Engineer: How does the starting minibinder sit on its target, 6-carboxy-5,6,7,8-tetrahydropterin synthase from Actinomycetes?

The target sequence: MFEITKRFTIEAAHFLPLVPDQHPCANMHGHSYVVEVSVAGELDEYGWVMDFAEIGSVFEPIRTLLDHRLLNDVAGLENPTSEIMSQWIFESMRPNVPRLAWVKVSETATSSSTYRPG

The starting binder: GFYDDFYSSEEMEELLEELRNLELPNGYKVSDVKVKYDEEEEEYRILIEVKDEKGKIVGIFHVFVSEFLSPPIEDVIELAKVILDHIEKLR

Modelled complex:
Amino acid sequence: MFEITKRFTIEAAHFLPLVPDQHPCANMHGHSYVVEVSVAGELDEYGWVMDFAEIGSVFEPIRTLLDHRLLNDVAGLENPTSEIMSQWIFESMRPNVPRLAWVKVSETATSSSTYRPG
Amino acid sequence: GFYDDFYSSEEMEELLEELRNLELPNGYKVSDVKVKYDEEEEEYRILIEVKDEKGKIVGIFHVFVSEFLSPPIEDVIELAKVILDHIEKLR
């Protein structure tokens, strides 16, 4: 059993509408997000779990929706915590990547959220 | 300085000029941009100061930029424009 990971970057703005008004995250701000996606499986005849280029192709529509956008304007991301982002991205990719294992979203160098289906 | 030029003076002037040229609602204008390094988060912050027509600060907006990703200034400019285009959505 192998697990492969591909990393993407997205520049986006957000605010967290459910936190108290005085919380810093209530104010709109921008991040360079890192999105990591992981696919698990056995090796094929080439010694691959999956072609990384195919993972990139499945992610590209997601990049188009999120990159340089206000995340709060995207359906399903009205409260765009990194937790909700990771789940949203996972569910968006899963129909085209059946062996998708998890999605991880990092807002900073020191913090991240990972969604794994249960 | 010790928090040295993550973006060059020319890049920061380009950022400020691009943002000052935006037509913002309510007579708001971008008055300053600064770069600060946050050692705890290991990230640079671009601070975008906006004032009203009376010179009162109405907001300071942050773009967090990882020194390891080092996005080109054009990406930062465009993200700042997204934030400023939505300035009235914050309540």

Analyst: The binder's third strand pairs with target G30 and S32 through backbone hydrogen bonds. Its second helix lies across target E11 to A13, M28 to G30 and H68 to L70, while binder E41 and E43 reach target T108 to T110. All structures and outcomes here are model predictions, not measurements.

Engineer: Binder F61 grazes target M28, and binder L79 packs against target E11, A12, A13 and G30. Does F61K with L79I improve or worsen predicted binding?

Analyst: It worsens it, so we keep the starting design as our reference. The model cannot place this candidate confidently. Isoleucine's branching may fit poorly, or lysine may be at fault.

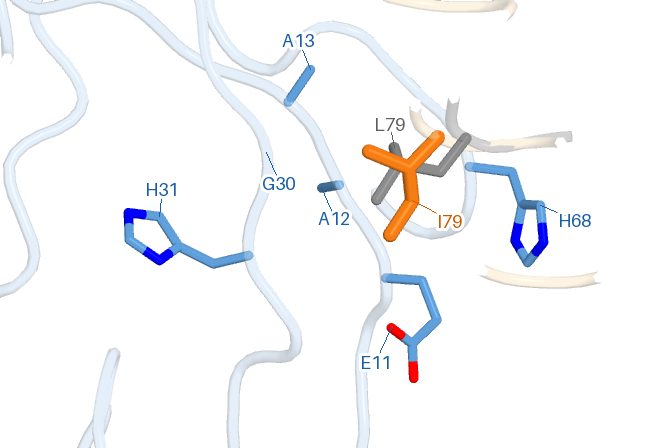
L79I beside target E11, A12, A13 and G30, with the old side chain gray, the new one orange and target residues blue. These views use one predicted model apiece and draw its polar contacts as dashes; only those that persist from model to model count as bonds in the text.

Engineer: E78, on the second helix, only brushes target H68. What does E78R do to predicted affinity?

Analyst: It raises it, and this candidate becomes the reference. Arginine packs against target H68 and hydrogen-bonds to it, probably helped by its longer reach.

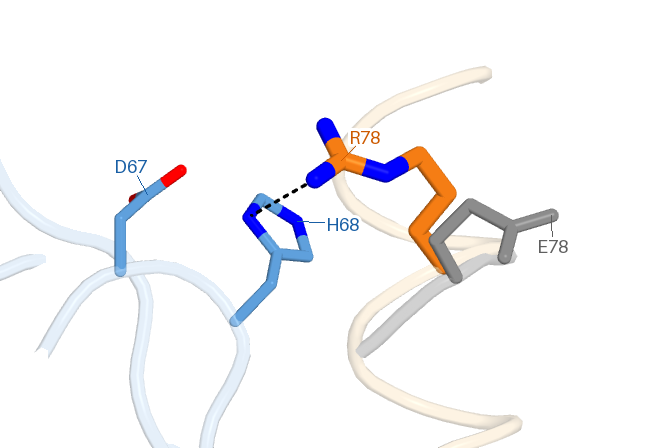
E78R near target D67 and H68.

Engineer: Binder F64 lies against target H29 and H31 and pairs with G30 and S32. Would F64L, plus L79K at the target A12 and A13 patch, hurt the binder's grip?

Analyst: Yes, predicted binding weakens sharply, with no reliable pose. Burying a charge at 79 is plausibly costly, though losing the aromatic ring could also matter.

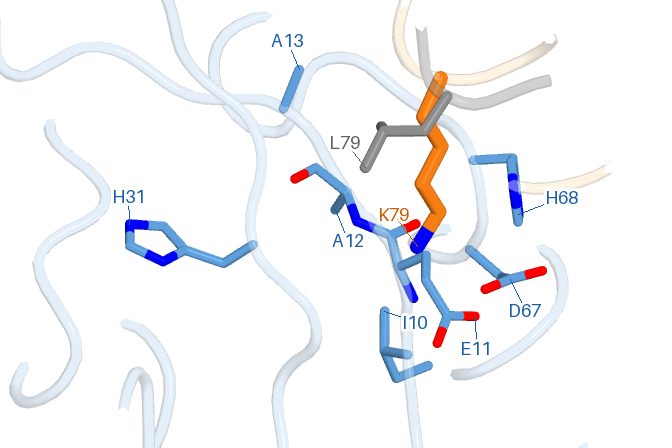
L79K, laid onto the earlier design's pose, near target E11, A12 and A13.

Engineer: H86, further along the helix, touches target M28 and L70 and hydrogen-bonds to D73. What would you anticipate from H86F?

Analyst: A large predicted decline. Phenylalanine keeps the packing but lacks the hydrogen bond, while binder V82 loses target L70 and binder L90 loses target M28. A bulkier, nonpolar ring may unsettle the helix here.

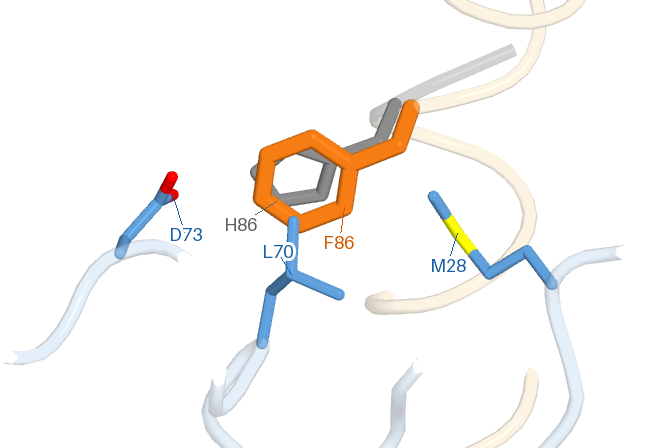
H86F among target M28, L70 and D73.

Engineer: F64 rests on target H29 and H31, and binder loop residue L69 on target T9, S32 and V34. Is F64Y with L69V better or worse?

Analyst: Better in the model, and both carry forward. Tyrosine preserves the ring packing and strand pairing, while valine keeps T9 and S32 but loses V34. These contacts don't explain the gain.

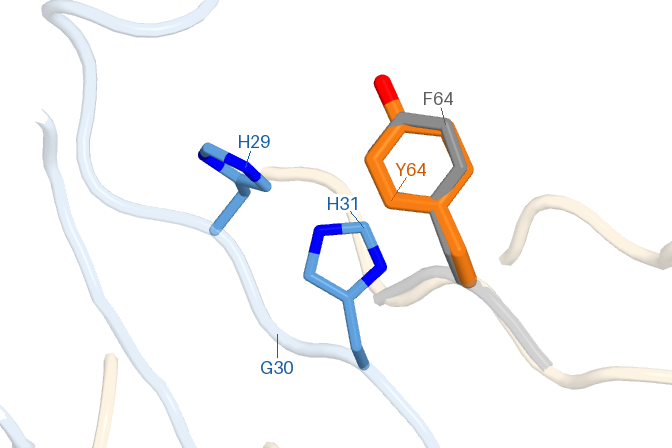
F64Y beside target H29, G30 and H31.

Engineer: What does L79S alone do to affinity, replacing the leucine on target E11 to A13 and G30?

Analyst: It lowers predicted affinity greatly, leaving no trustworthy pose. Small, polar serine probably cannot fill the space over the alanines and glycine. This single mutation shows how much the model depends on that leucine.

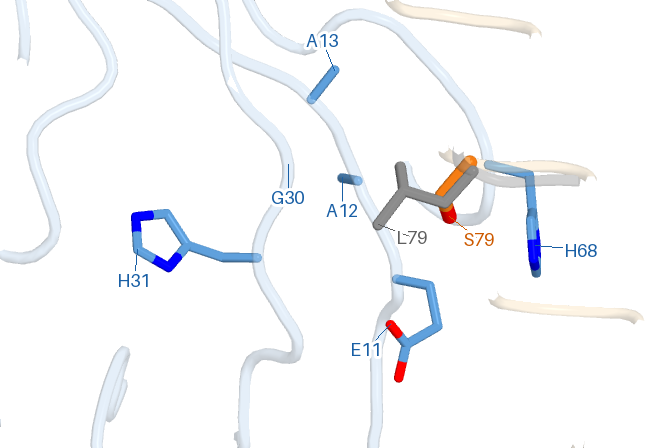
L79S near target E11, A12, A13 and G30.

Engineer: Binder H62 pairs with target G30, and H86 now just packs on target M28 and L70. Would H62E with H86N hurt binding?

Analyst: No, it should improve, by the prediction, giving a new reference. Both positions keep their contacts, binder E41 engages target T108 and T110 more closely, and binder D75 no longer sits near the like-charged target E11. Compact, polar asparagine may suit 86, but neither mutation can be credited alone.

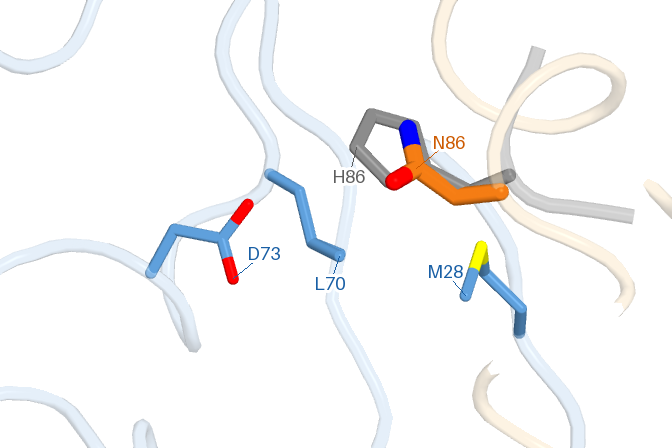
H86N among target M28, L70 and D73.

Engineer: Binder F68 skims target R7, R78 leans on target H68, and L79 covers the alanine patch. What would you expect from F68M, R78Y and L79P?

Analyst: A steep computed decline. Methionine reaches target A109 and tyrosine stays on H68, but proline loses A12 and A13, and binder D75 loses its hydrogen bond to target H68. Proline may distort the helix, though it isn't tested alone.

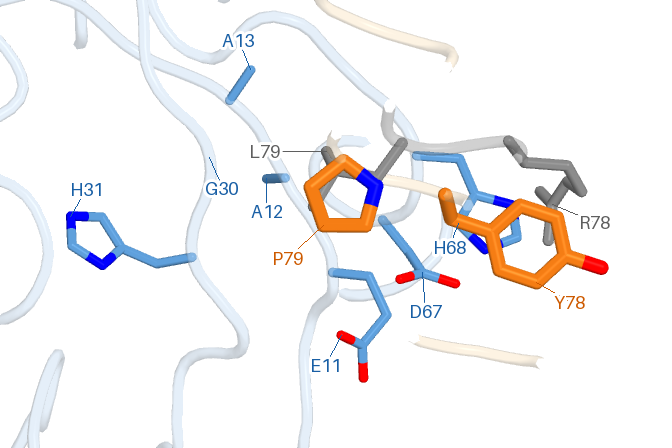
L79P and R78Y near target E11 to A13, G30 and H68.

Engineer: F61, on the third strand, makes little contact with target M28. Does F61Y improve or worsen binding?

Analyst: The model says it improves it, and the mutation stays. Tyrosine packs against target N27, a polar neighbor that may suit its hydroxyl. The gain comes even though binder I83 loses target A13 and N86 loses target M28.

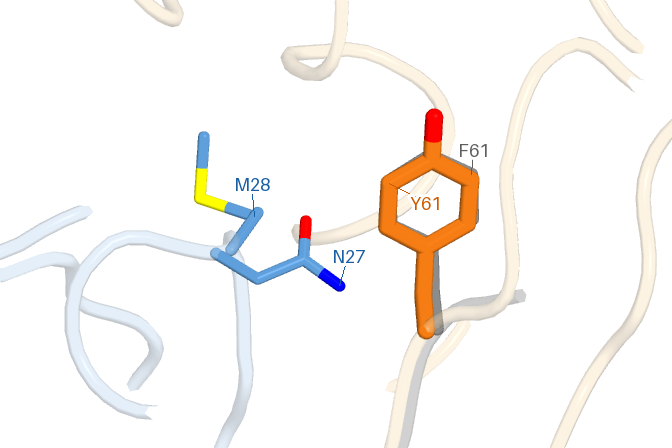
F61Y beside target N27 and M28.

Engineer: Binder E40 grazes target T110, E62 pairs with target G30, and V69 touches target T9 and S32. What do E40Y, E62P and V69L do to affinity?

Analyst: They leave it about unchanged in the prediction, so the reference stands. Tyrosine remains peripheral, proline keeps the G30 bond and adds H29, and leucine trades T9 for V34. Binder E41 loses contacts with target T108 and T110, so gains and losses may cancel.

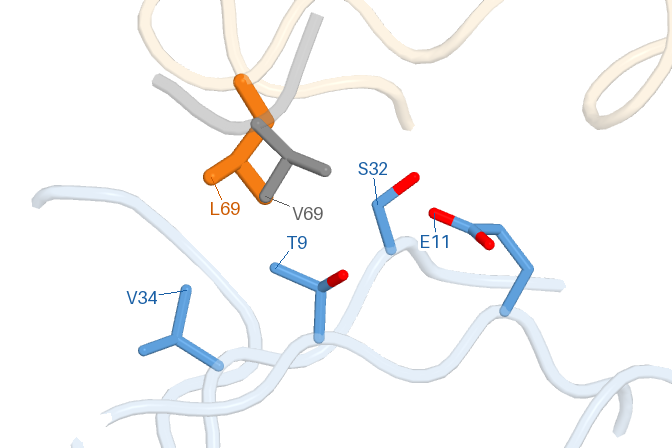
V69L near target T9, S32 and V34.

Engineer: Binder E41 hydrogen-bonds to target T108 and T110, F68 now packs on target R7 and V34, and I83 on target M28 and H29. Would E41K, F68Y and I83N weaken the grip?

Analyst: Yes, severely, in the model. Lysine only packs on T108, tyrosine hardly reaches R7, and asparagine keeps isoleucine's neighbors. The lost hydrogen bonds and a polar group in a hydrophobic contact are both plausible causes.

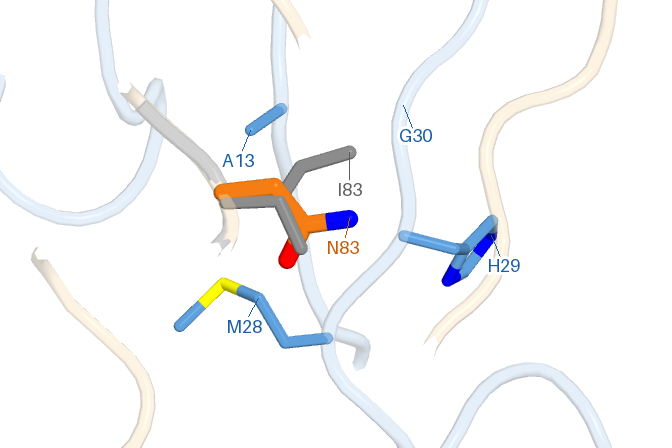
I83N near target A13, M28, H29 and G30.

Engineer: L79 sits on the alanine patch, and binder L90 on target F15, N27 and M28. What would you anticipate from L79M with L90M?

Analyst: A predicted decline. M90 keeps the same partners, while M79 trades target A13 for H31. Leucine's shape may matter as well as its hydrophobicity, although the paired mutation leaves that uncertain.

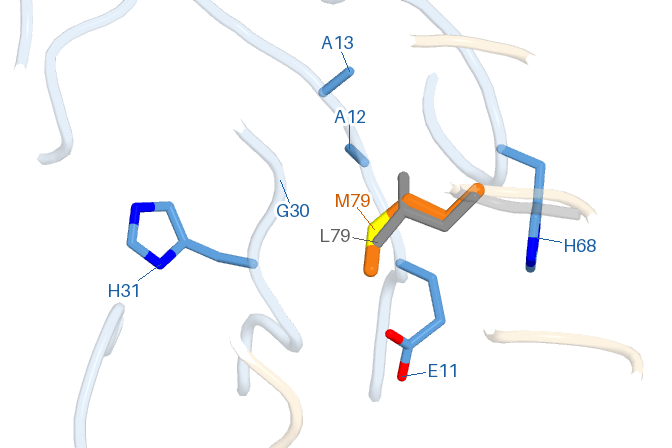
L79M near target E11 to A13, G30 and H31.

Engineer: Does L90S, at that same contact with target F15, N27 and M28, help or harm?

Analyst: Neither; it looks neutral in the model and isn't kept. Serine retains those neighbors and hydrogen-bonds to the M28 backbone, perhaps compensating for its smaller surface.

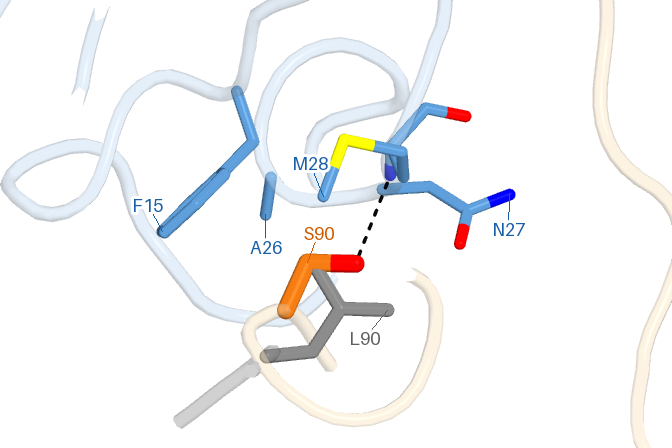
L90S beside target F15, N27 and M28.

Engineer: E40, in a binder loop, scarcely meets target T110. What does E40P do to affinity?

Analyst: Predicted affinity stays about level, so the reference is unchanged. Proline remains at the margin. Binder E41 loses some contact with target T108 and T110, apparently at little cost.

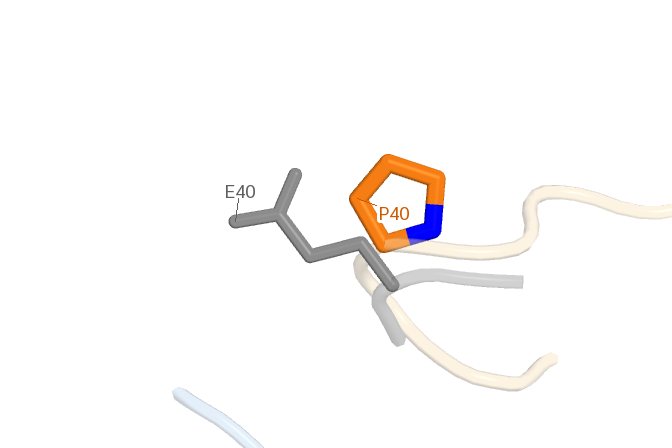
E40P, with no target residue close enough to be drawn.

Engineer: Binder G27 lies in a loop with no consistent target contact. Would G27N hurt binding?

Analyst: No, predicted binding holds steady, and glycine stays. Asparagine finds no lasting partner either, presumably because this loop is outside the interface.

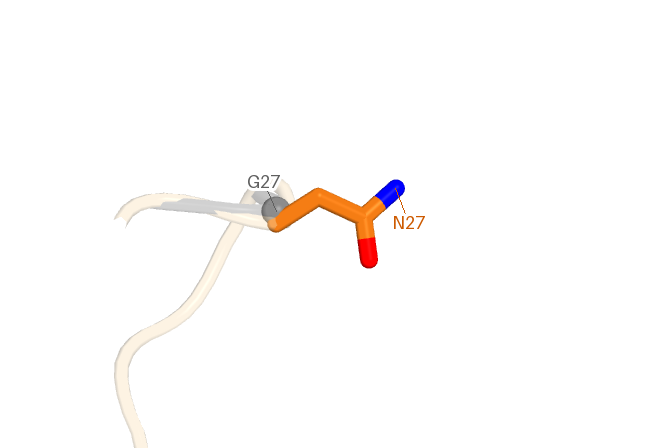
Binder G27N, with no target residue close enough to be drawn.

Engineer: Binder F68 packs on target R7 and V34, I83 on target M28 and H29, and L90 on target F15, N27 and M28. What would you expect from F68E, I83V and L90S?

Analyst: A predicted improvement, and this becomes the reference. Glutamate forms a salt bridge with R7, valine stays hydrophobic and adds A13, and serine again bonds to the M28 backbone. Since L90S alone is neutral, the gain probably involves one or both of the others.

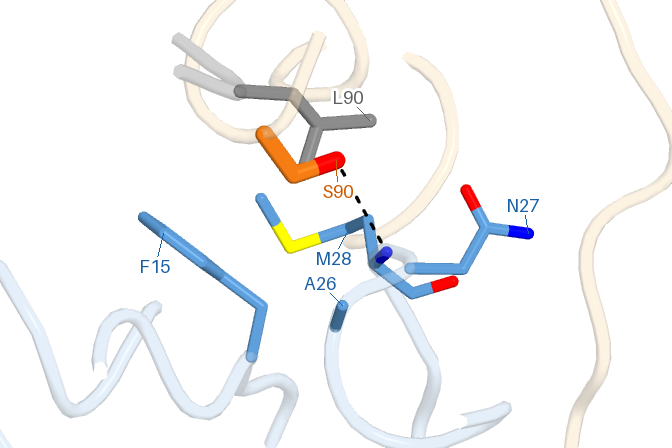
L90S near target F15, A26, N27 and M28.

Engineer: Binder R45, on the second strand, has no regular target partner, while V65 and S66 brush target S32. Do R45D, V65L and S66L improve or worsen binding?

Analyst: Neither, as modelled, so they aren't adopted. D45 and L65 add no contacts. L66 makes a backbone hydrogen bond to target S32 and packs on E107 and T108, but binder L79 loses target A13, possibly offsetting that.

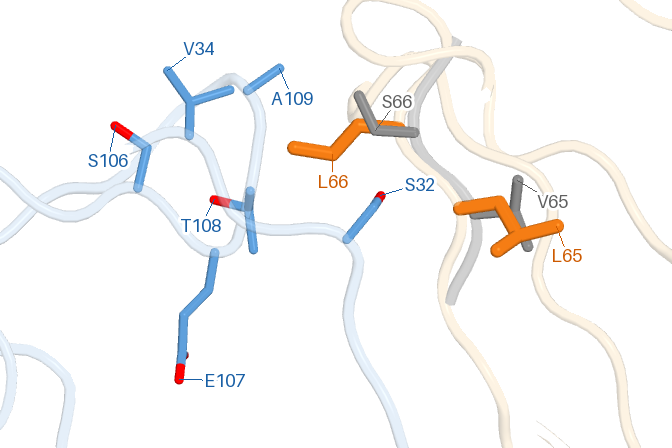
S66L and V65L near target S32, E107 and T108.

Engineer: Which design comes out best overall?

Analyst: The candidate that adds F68E, I83V and L90S to F61Y, H62E, F64Y, L69V, E78R and H86N. Its predicted binding is far better than the start's, with a confidently modelled interface.

Its sequence: GFYDDFYSSEEMEELLEELRNLELPNGYKVSDVKVKYDEEEEEYRILIEVKDEKGKIVGIYEVYVSEEVSPPIEDVIRLAKVVLDNIEKSR

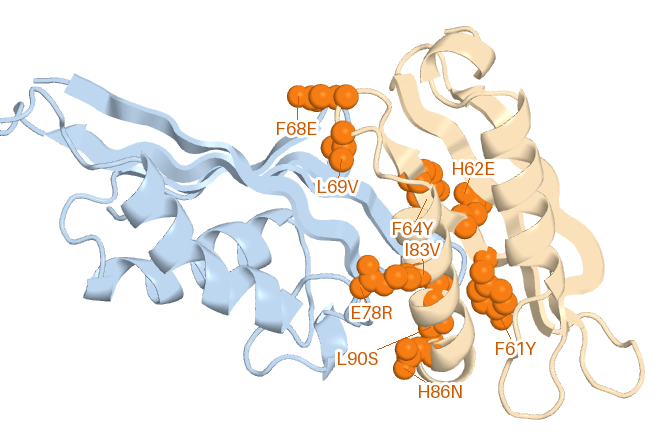
The final complex, target pale blue and binder pale orange, with side chains that differ from the start as orange spheres.

Engineer: So what does this target want from a binder?

Analyst: The predictions favor a strand that pairs with target G30 and S32 through binder 62 and 64, with tyrosine at 61 against target N27 and an aromatic ring at 64 against target H29 and H31. Alongside, they favor a helix placing L79 over target A12, A13 and G30, with compact hydrophobic residues at 82 and 83 and a modest polar one at 86.

Around that core, the favored design matches binder E41 with target T108 and T110, E68 with target R7, D75 and R78 with target H68, and K89 with target D73. Binder 27, 40 and 90 look tolerant.

The predictions argue against replacing L79, since every candidate that does so fares worse, and against phenylalanine at 86. Lysine at 41 and asparagine at 83 are also suspect, though they appear only in combination.